The binder covered a largely helical surface of an antitoxin Xre-like helix-turn-helix domain-containing protein from Nevskiaceae, where tryptophan, valine and leucine side chains lay among arginines and a lysine.

Target sequence: MKLKRIDTYTETDLPAAQRVADASAQAYGTDQHGSAVPAGDAGADWIVRRNAVGLRQAFAIAEAWELPQAALGTLLGTVPRNLQRWRQQVEAGEGLNLSADTVERLSYLLGIWKALGILLPTPANRLLWLRNANTDAPFNGQAPLARLLAGQVADLYVVRHYLDGARS

Starting 75-residue minibinder: MKEEVIKEMVKIAKEMVKEGGYDDNDEMSRGFYEKFSKVLEKYKGKLTEKTYKELLEMAFLLYFEYFPELRKRKR

Modelled complex:
């Protein structure tokens, strides 16, 4: 499996955005929240709702990658108790505040998800890529998932940057 | 209509990447909110409630997708 064949995936954002939006729409459902945006505070409401959507997608990614809750916590720089609380809030249709660190981690994780969807057409190939040793820098014989689970923001950034280069 | 709005949002995100120069997350969030909320408001009365909500969530996901390129990691 070669990640260097990216020309067929790089110029369309529409199908990739639709796939991510479809997953989010299913998880987010119809709800009463967000329909009544307070006057003069629409920007703050936007941010907490954005965070909830990002987390819902992260939970879906963890399920697709078969990650235990502790592993997702490592990716997001948090502990399982926080993830349990956040999941309850998201499922209740609530927005939430997240640290700048968690928002940055979410951005890298979601970007990795999208890049893998563009580069590798099947879910099975995406899992194989994540789990198999990779000799390219920056993996140097590690599985990419092992690099991600090292737990630093820089680990997510490096994997995201590698995949963004493969997409171009 | 939905596809047209998505294309407009993606075009805006790519234009923001070309402009660059966001120094911090607050500035970037305000720029994103300002541009995408205007697009969604322009079309709000022309869309079903379901489609509007789907587009709003897609705008949120585009924020995360383009975040690293928008920030440039100056800090």
């Amino acid at each position: 499996m070669k990640l260097k064949r990216i020309d067929t995936y790089t110029e369309t954002d529409l199908p990739a955005a639709q796939r991510v939006a479809d997953a989010s729409a299913q998880a987010y459902g119809t709800d009463q929240h967000g329909s009544a945006v307070p006057a003069g505070d629409a920007g703050a409401d936007w941010i907490v709702r954005r965070n909830a959507v990002g987390l819902r997608q992260a939970f879906a990614i963890a399920e697709a990658w078969e990650l235990p809750q502790a592993a997702l916590g490592t990716l997001l720089g948090t502990v399982p108790r926080n993830l349990q609380r956040w999941r309850q809030q998201v499922e209740a249709g609530e927005g939430l505040n997240l640290s700048a660190d968690t928002v940055e981690r979410l951005s890298y994780l979601l970007g990795i998800w999208k890049a893998l969807g563009i580069l590798l057409p099947t879910p099975a190939n995406r899992l194989l890529w994540l789990r198999n040793a990779n000799t390219d820098a920056p993996f140097n014989g590690q599985a990419p998932l092992a690099r991600l689970l090292a737990g630093q923001v820089a680990d997510l950034y490096v994997v995201r940057h590698y995949l963004d280069g493969a997409r171009s | 209509m939905k596809e047209e709005v998505i294309k407009e949002m993606v075009k805006i995100a790519k234009e923001m990447v070309k402009e660059g120069g966001y120094d911090d997350n607050d500035e970037m969030s305000r720029g994103f909110y300002e541009k995408f909320s205007k697009v969604l408001e322009k079309y709000k009365g022309k869309l079903t409630e379901k489609t509007y909500k789907e587009l709003l969530e897609m705008a949120f996901l585009l924020y995360f997708e383009y975040f690293p390129e928008l920030r440039k990691r100056k800090r």

All structures were predicted, and effects on binding were inferred from interface scores rather than measured. Initially, binder helix 2 rested against target A42, W46 and R50, while helix 3 covered a broader area including R50, V53, S107 and K114. Each mutant was built from, and compared with, the best design up to that point, called the working design.

## Mutant 1

F to M at position 60 scored far above the starting design and was retained. The binder shifted, but this helix 3 residue still lay against target W46, R49, R50 and V53. Flexible methionine may have fitted among these side chains better than a rigid ring.

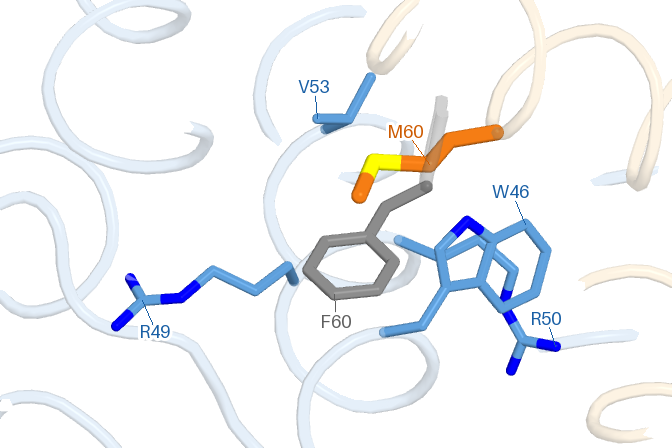
F to M at position 60, with the old side chain gray, the new one orange, and target W46, R49, R50 and V53 blue. These views use one predicted model apiece and draw its polar contacts as dashes; the text goes by what most predictions agree on, which may be fewer bonds.

## Mutant 2

I to L at position 6, Y to H at position 33 and E to L at position 65 were together expected to enhance affinity, and all were kept. In an adjusted pose, binder L6 on helix 1 reached target L14, while binder H33 kept target A42 and W46 but left G43. Binder L65 gave up a salt bridge to target K114, yet still touched that lysine and added L110. Extra nonpolar contact may have helped, although no mutation was tested alone.

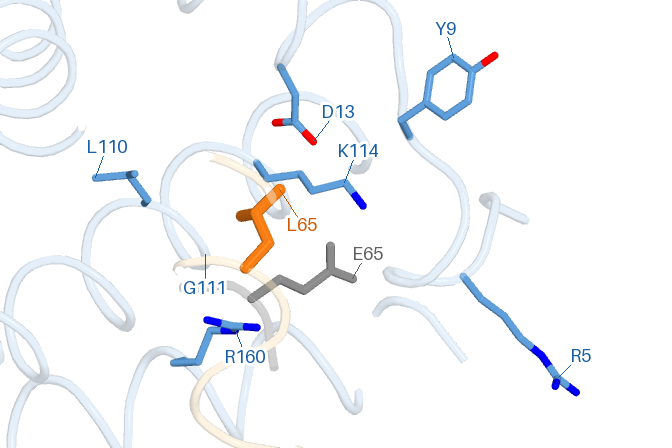
E to L at position 65, with target L110, K114 and R160.

## Mutant 3

R to Y at position 30 was markedly inferior by the score and was discarded. On helix 2, arginine had formed a salt bridge with target D41. Tyrosine kept target G43 and reached I47, but this apparently could not replace the charge pair. Binder F32 and Y63 also parted from target W46.

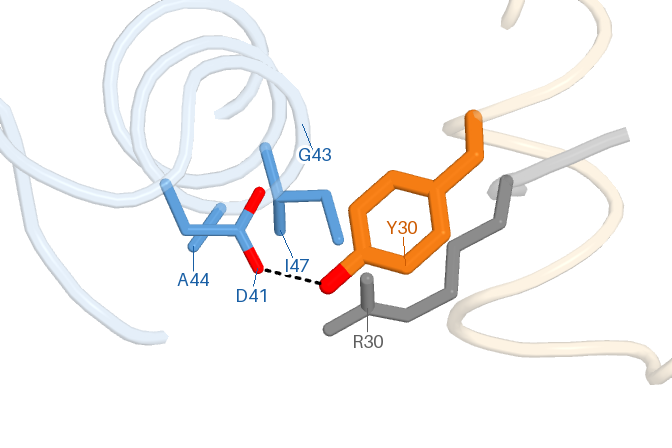
R to Y at position 30, with target D41, G43 and I47.

## Mutant 4

F to Y at position 67 scored about level with the working design and was not adopted. The more polar ring stayed on target E104 and S107 but left V103. Elsewhere, binder E57 gained a hydrogen bond to target S24 while binder F64 lost its backbone bond to target S107, changes that perhaps offset each other.

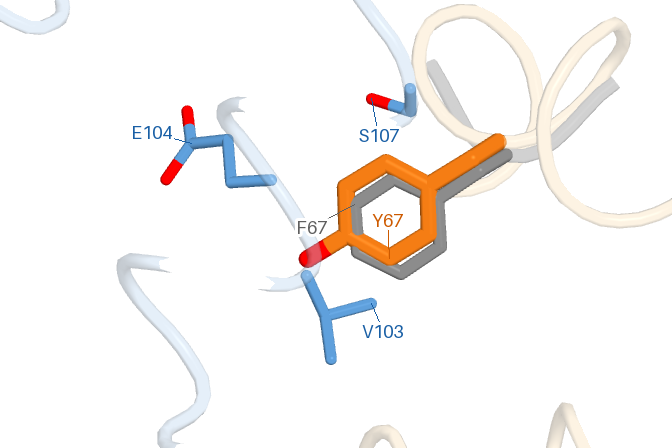
F to Y at position 67, beside target V103, E104 and S107.

## Mutant 5

F to Q at position 64 was expected to reduce affinity greatly and was rejected. Phenylalanine had nestled among target R50, G54, V103, L106, S107 and L110. The mutant could not be placed reliably, leaving its contacts unknown, but a polar amide probably suited this largely nonpolar pocket poorly.

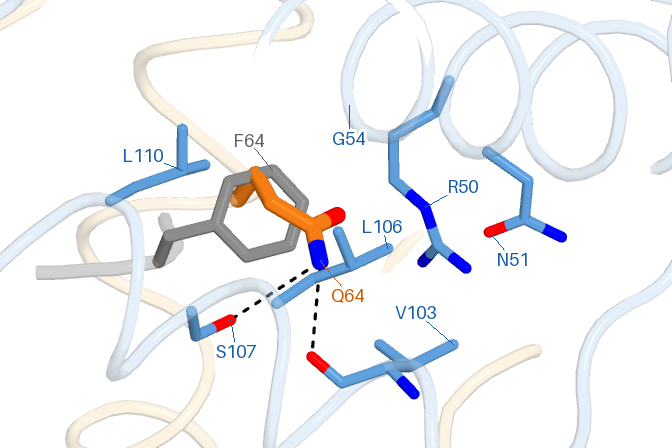
F to Q at position 64, among target R50, G54, L106, S107 and L110.

## Mutant 6

K to R at position 53 scored below the working design and was dropped. This helix 3 residue grazed target A25 before and S35 afterward, which explained little. The binder also moved, separating its R30 from target G43.

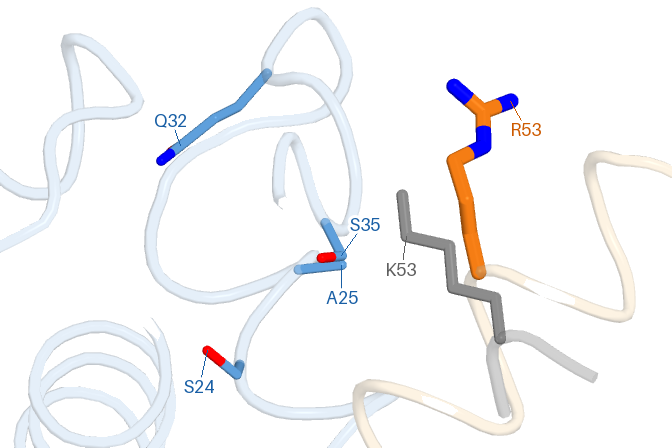
K to R at position 53, near target A25 and S35.

## Mutant 7

E to Q at position 49 was inferior by the score and was not kept. Neither side chain engaged the target consistently from this site on helix 3. Binder P68 gained target R160, but binder R30 lost target D41 and G43, suggesting an indirect cost.

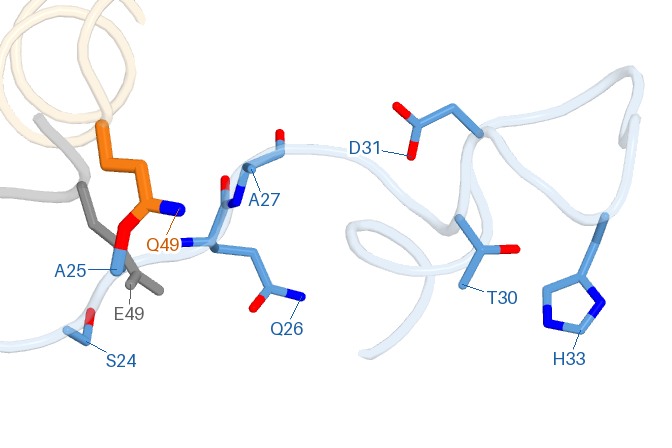
E to Q at position 49, with target A25, Q26 and H33.

## Mutant 8

E to S at position 3 left the score essentially unchanged and was not adopted. This helix 1 position had no persistent partner with either residue, and a new contact between binder P68 and target R160 brought no evident benefit.

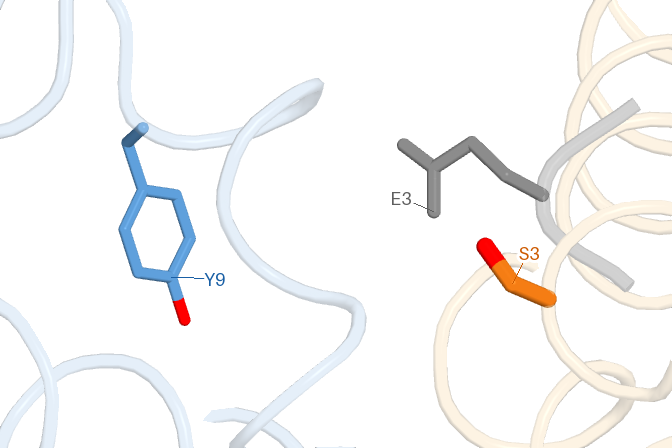
E to S at position 3, with target Y9.

## Mutant 9

Combining R to Y at position 30, E to Q at position 57 and M to V at position 58 scored far below the working design, which stood. Binder positions 30 and 57 lost their salt bridges to target D41 and R56, respectively, and position 58 moved from target Q18 to A21. The tyrosine mutation had been very costly alone and could have accounted for the decline.

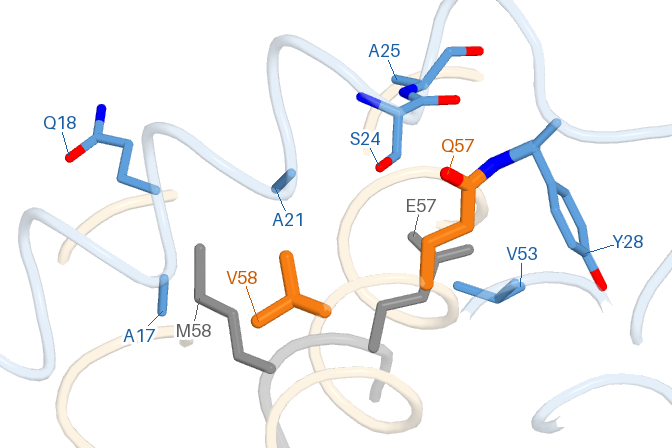
E to Q at position 57 and M to V at position 58, with target Q18, A21, S24, Y28 and V53.

## Mutant 10

E to S at position 54, F to V at position 64 and R to E at position 71 were jointly far inferior by the score and were discarded. The pose changed, binder position 54 lost its hydrogen bond to target Q18, and the smaller valine no longer reached target G54 or V103. At binder position 71, a salt bridge with target E104 became a pairing of like charges. Any of these changes could have contributed.

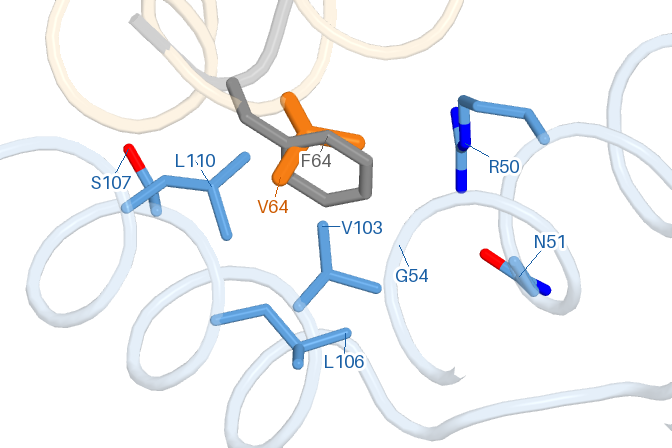
F to V at position 64, among target G54, V103, L106 and L110.

## Mutant 11

R to E at position 30 was expected to reduce affinity sharply and was rejected. Unlike arginine, glutamate found no lasting partner, and helix 2 lost contacts with target W46 and I47 as the binder moved. Together with the tyrosine result, this suggested that target D41 favored a positive neighbor.

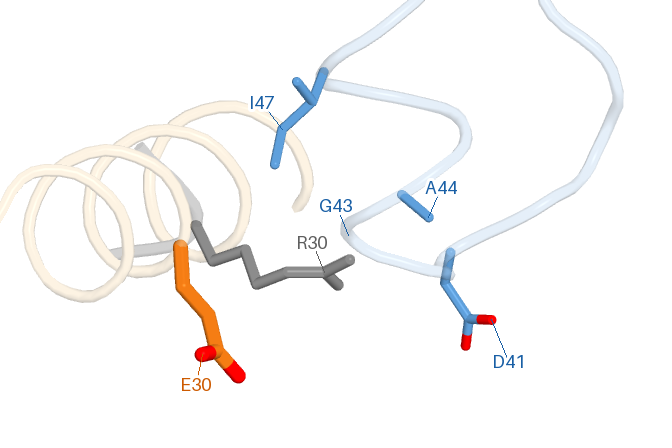
R to E at position 30, with target D41, G43 and I47.

## Mutant 12

M to W at position 60 scored below the working design, so methionine stayed. Tryptophan kept target W46, R50 and V53 but lost R49, and the displaced binder's R30 left target D41 and G43. As with phenylalanine, an aromatic ring seemed to fit less well than a flexible chain.

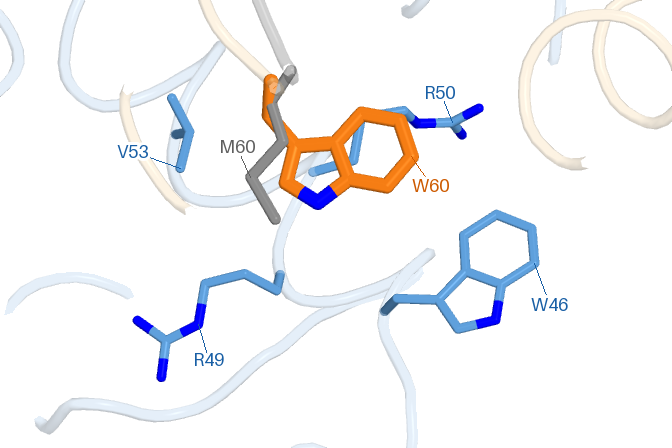
M to W at position 60, beside target W46, R49, R50 and V53.

## Mutant 13

With N to M at position 25, E to H at position 54 and M to W at position 60, the design was greatly inferior by the score and was set aside. In an altered pose, binder M25 settled against target A100, V103 and E104, but histidine lost the hydrogen bond to target Q18 and tryptophan again missed R49. The decline exceeded that for tryptophan alone, although the other mutations' roles could not be separated.

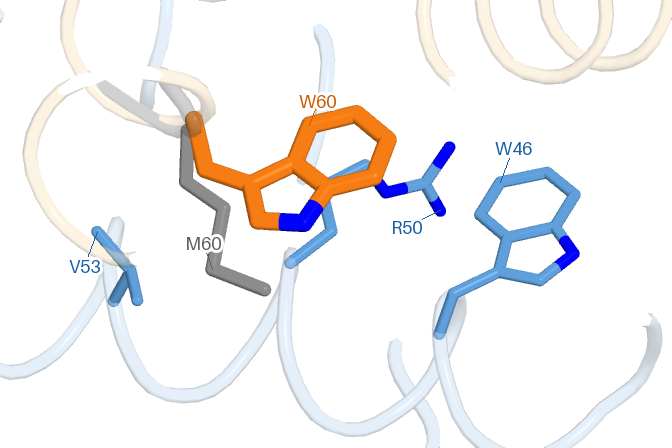
M to W at position 60, with target W46, R50 and V53 and the old binder superimposed on the new pose.

## Mutant 14

L to D at position 56 was superior by the score and entered the working design. Leucine, on helix 3, had only brushed target W46. Aspartate hydrogen-bonded to that tryptophan and formed a salt bridge with target R49, so a short acidic side chain apparently made use of polar groups that leucine could not engage.

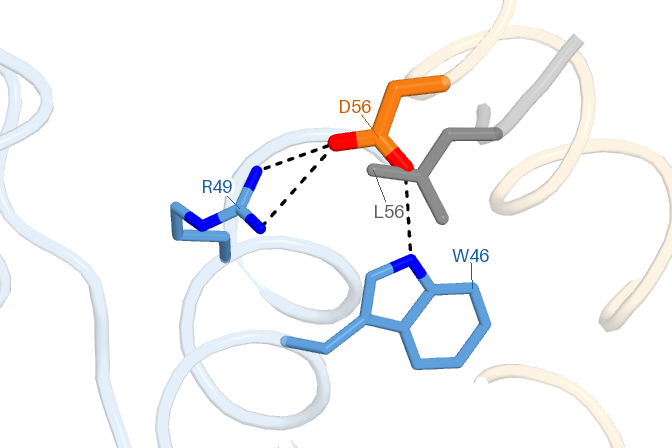
L to D at position 56, beside target W46 and R49.

## Mutant 15

M to Q at position 58, Y to F at position 63 and K to A at position 72 together scored on a par with the working design and were not retained. The binder shifted, and its position 58 left target Q18. Lacking the hydroxyl, binder F63 still lay against target R50 but lost the hydrogen bond to it, as well as contact with W46. Position 72, in a loop, remained unengaged. The contacts did not explain why these losses were tolerated.

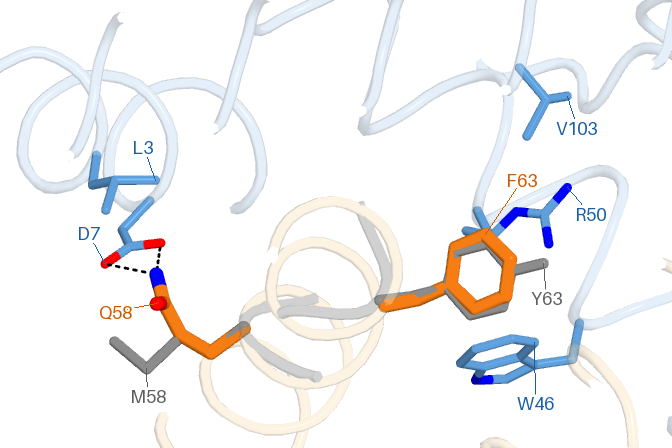
Y to F at position 63 and M to Q at position 58, with target W46 and R50 and the old binder overlaid on the new pose.

## Mutant 16

F to L at position 67 was expected to leave affinity much the same and was not adopted. Leucine kept target S107 but lost V103 and E104, suggesting that the ring was dispensable. Binder D56 also lost its hydrogen bond to target W46 without apparent cost.

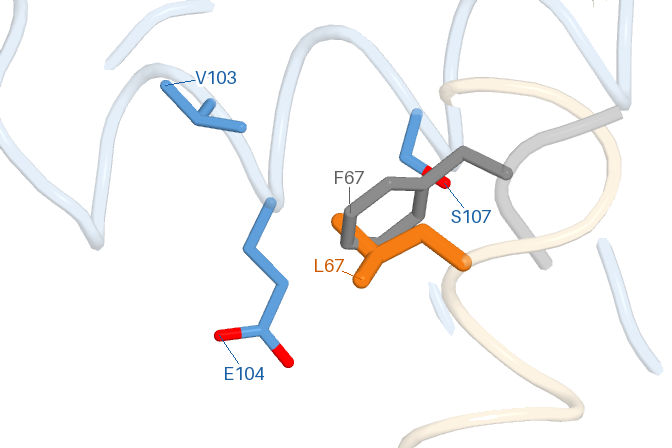
F to L at position 67, with target V103, E104 and S107.

## Mutant 17

M to Q at position 58, by itself, was neutral by the score and was not carried forward. Contact passed from target Q18 to A17, and the site seemed to accept either a polar or a nonpolar chain.

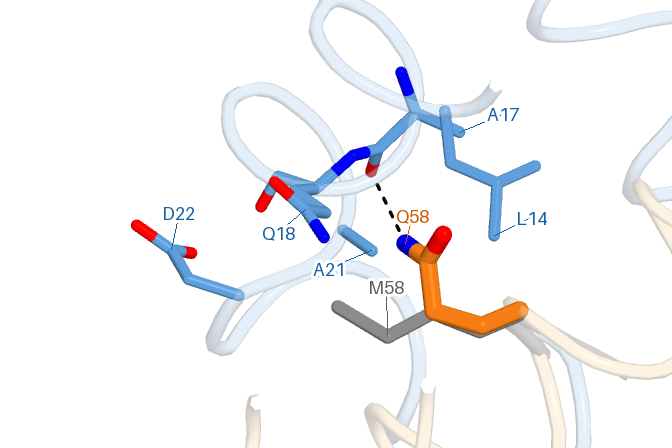
M to Q at position 58, near target A17, Q18 and A21.

## Mutant 18

K to R at position 53, now alongside binder D56, scored about the same as the working design and was not kept. Lysine had skimmed target Y28, G29 and Q32, and arginine was similarly peripheral at A25 and G29. Binder Y63 lost its contact with target W46 and its hydrogen bond to R50. Why this mutation had been costly earlier but not here was unclear.

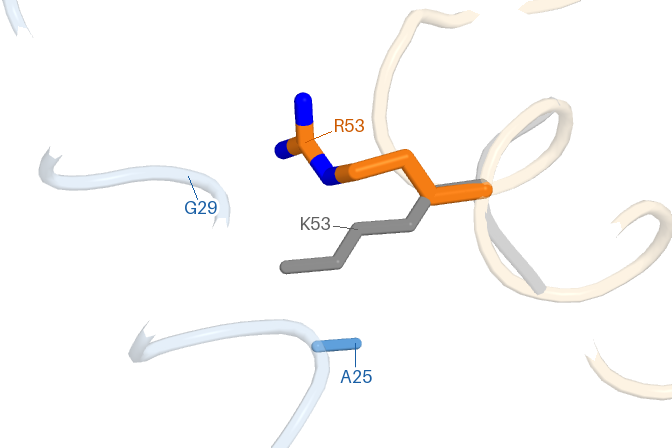
K to R at position 53, with target A25 and G29 and the old binder superimposed on the new pose.

## Final design and target preferences

The best design combined mutants 1, 2 and 14. It scored far above the start, and its interface was predicted with confidence.

Final sequence: MKEEVLKEMVKIAKEMVKEGGYDDNDEMSRGFHEKFSKVLEKYKGKLTEKTYKELDEMAMLLYFLYFPELRKRKR

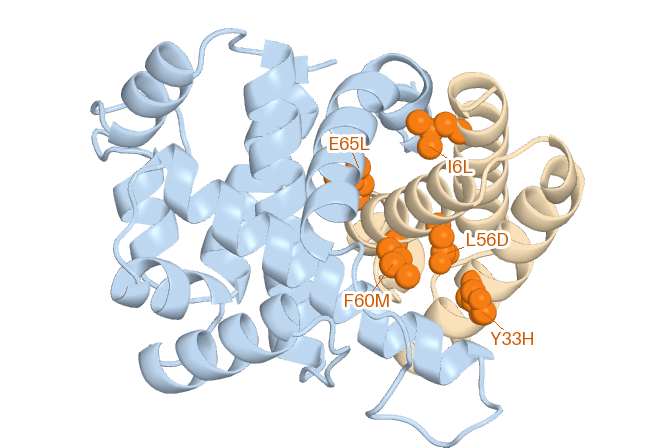
The final complex, with the target pale blue, the binder pale orange and side chains differing from the start as orange spheres.

The predictions favored a nonpolar core on binder helix 3, with flexible M60 against target W46, R49, R50 and V53, and F64 in the pocket lined by target G54, L106 and L110. Around it they favored complementary charges, with binder R30 facing target D41 and binder D56 facing target R49. Binder L6, H33 and L65 were supported only as a set, while positions 3, 58 and 67 tolerated the single mutations tried. The predictions argued against an aromatic ring at position 60, a polar or possibly a small side chain at position 64, and loss of the positive charge at position 30.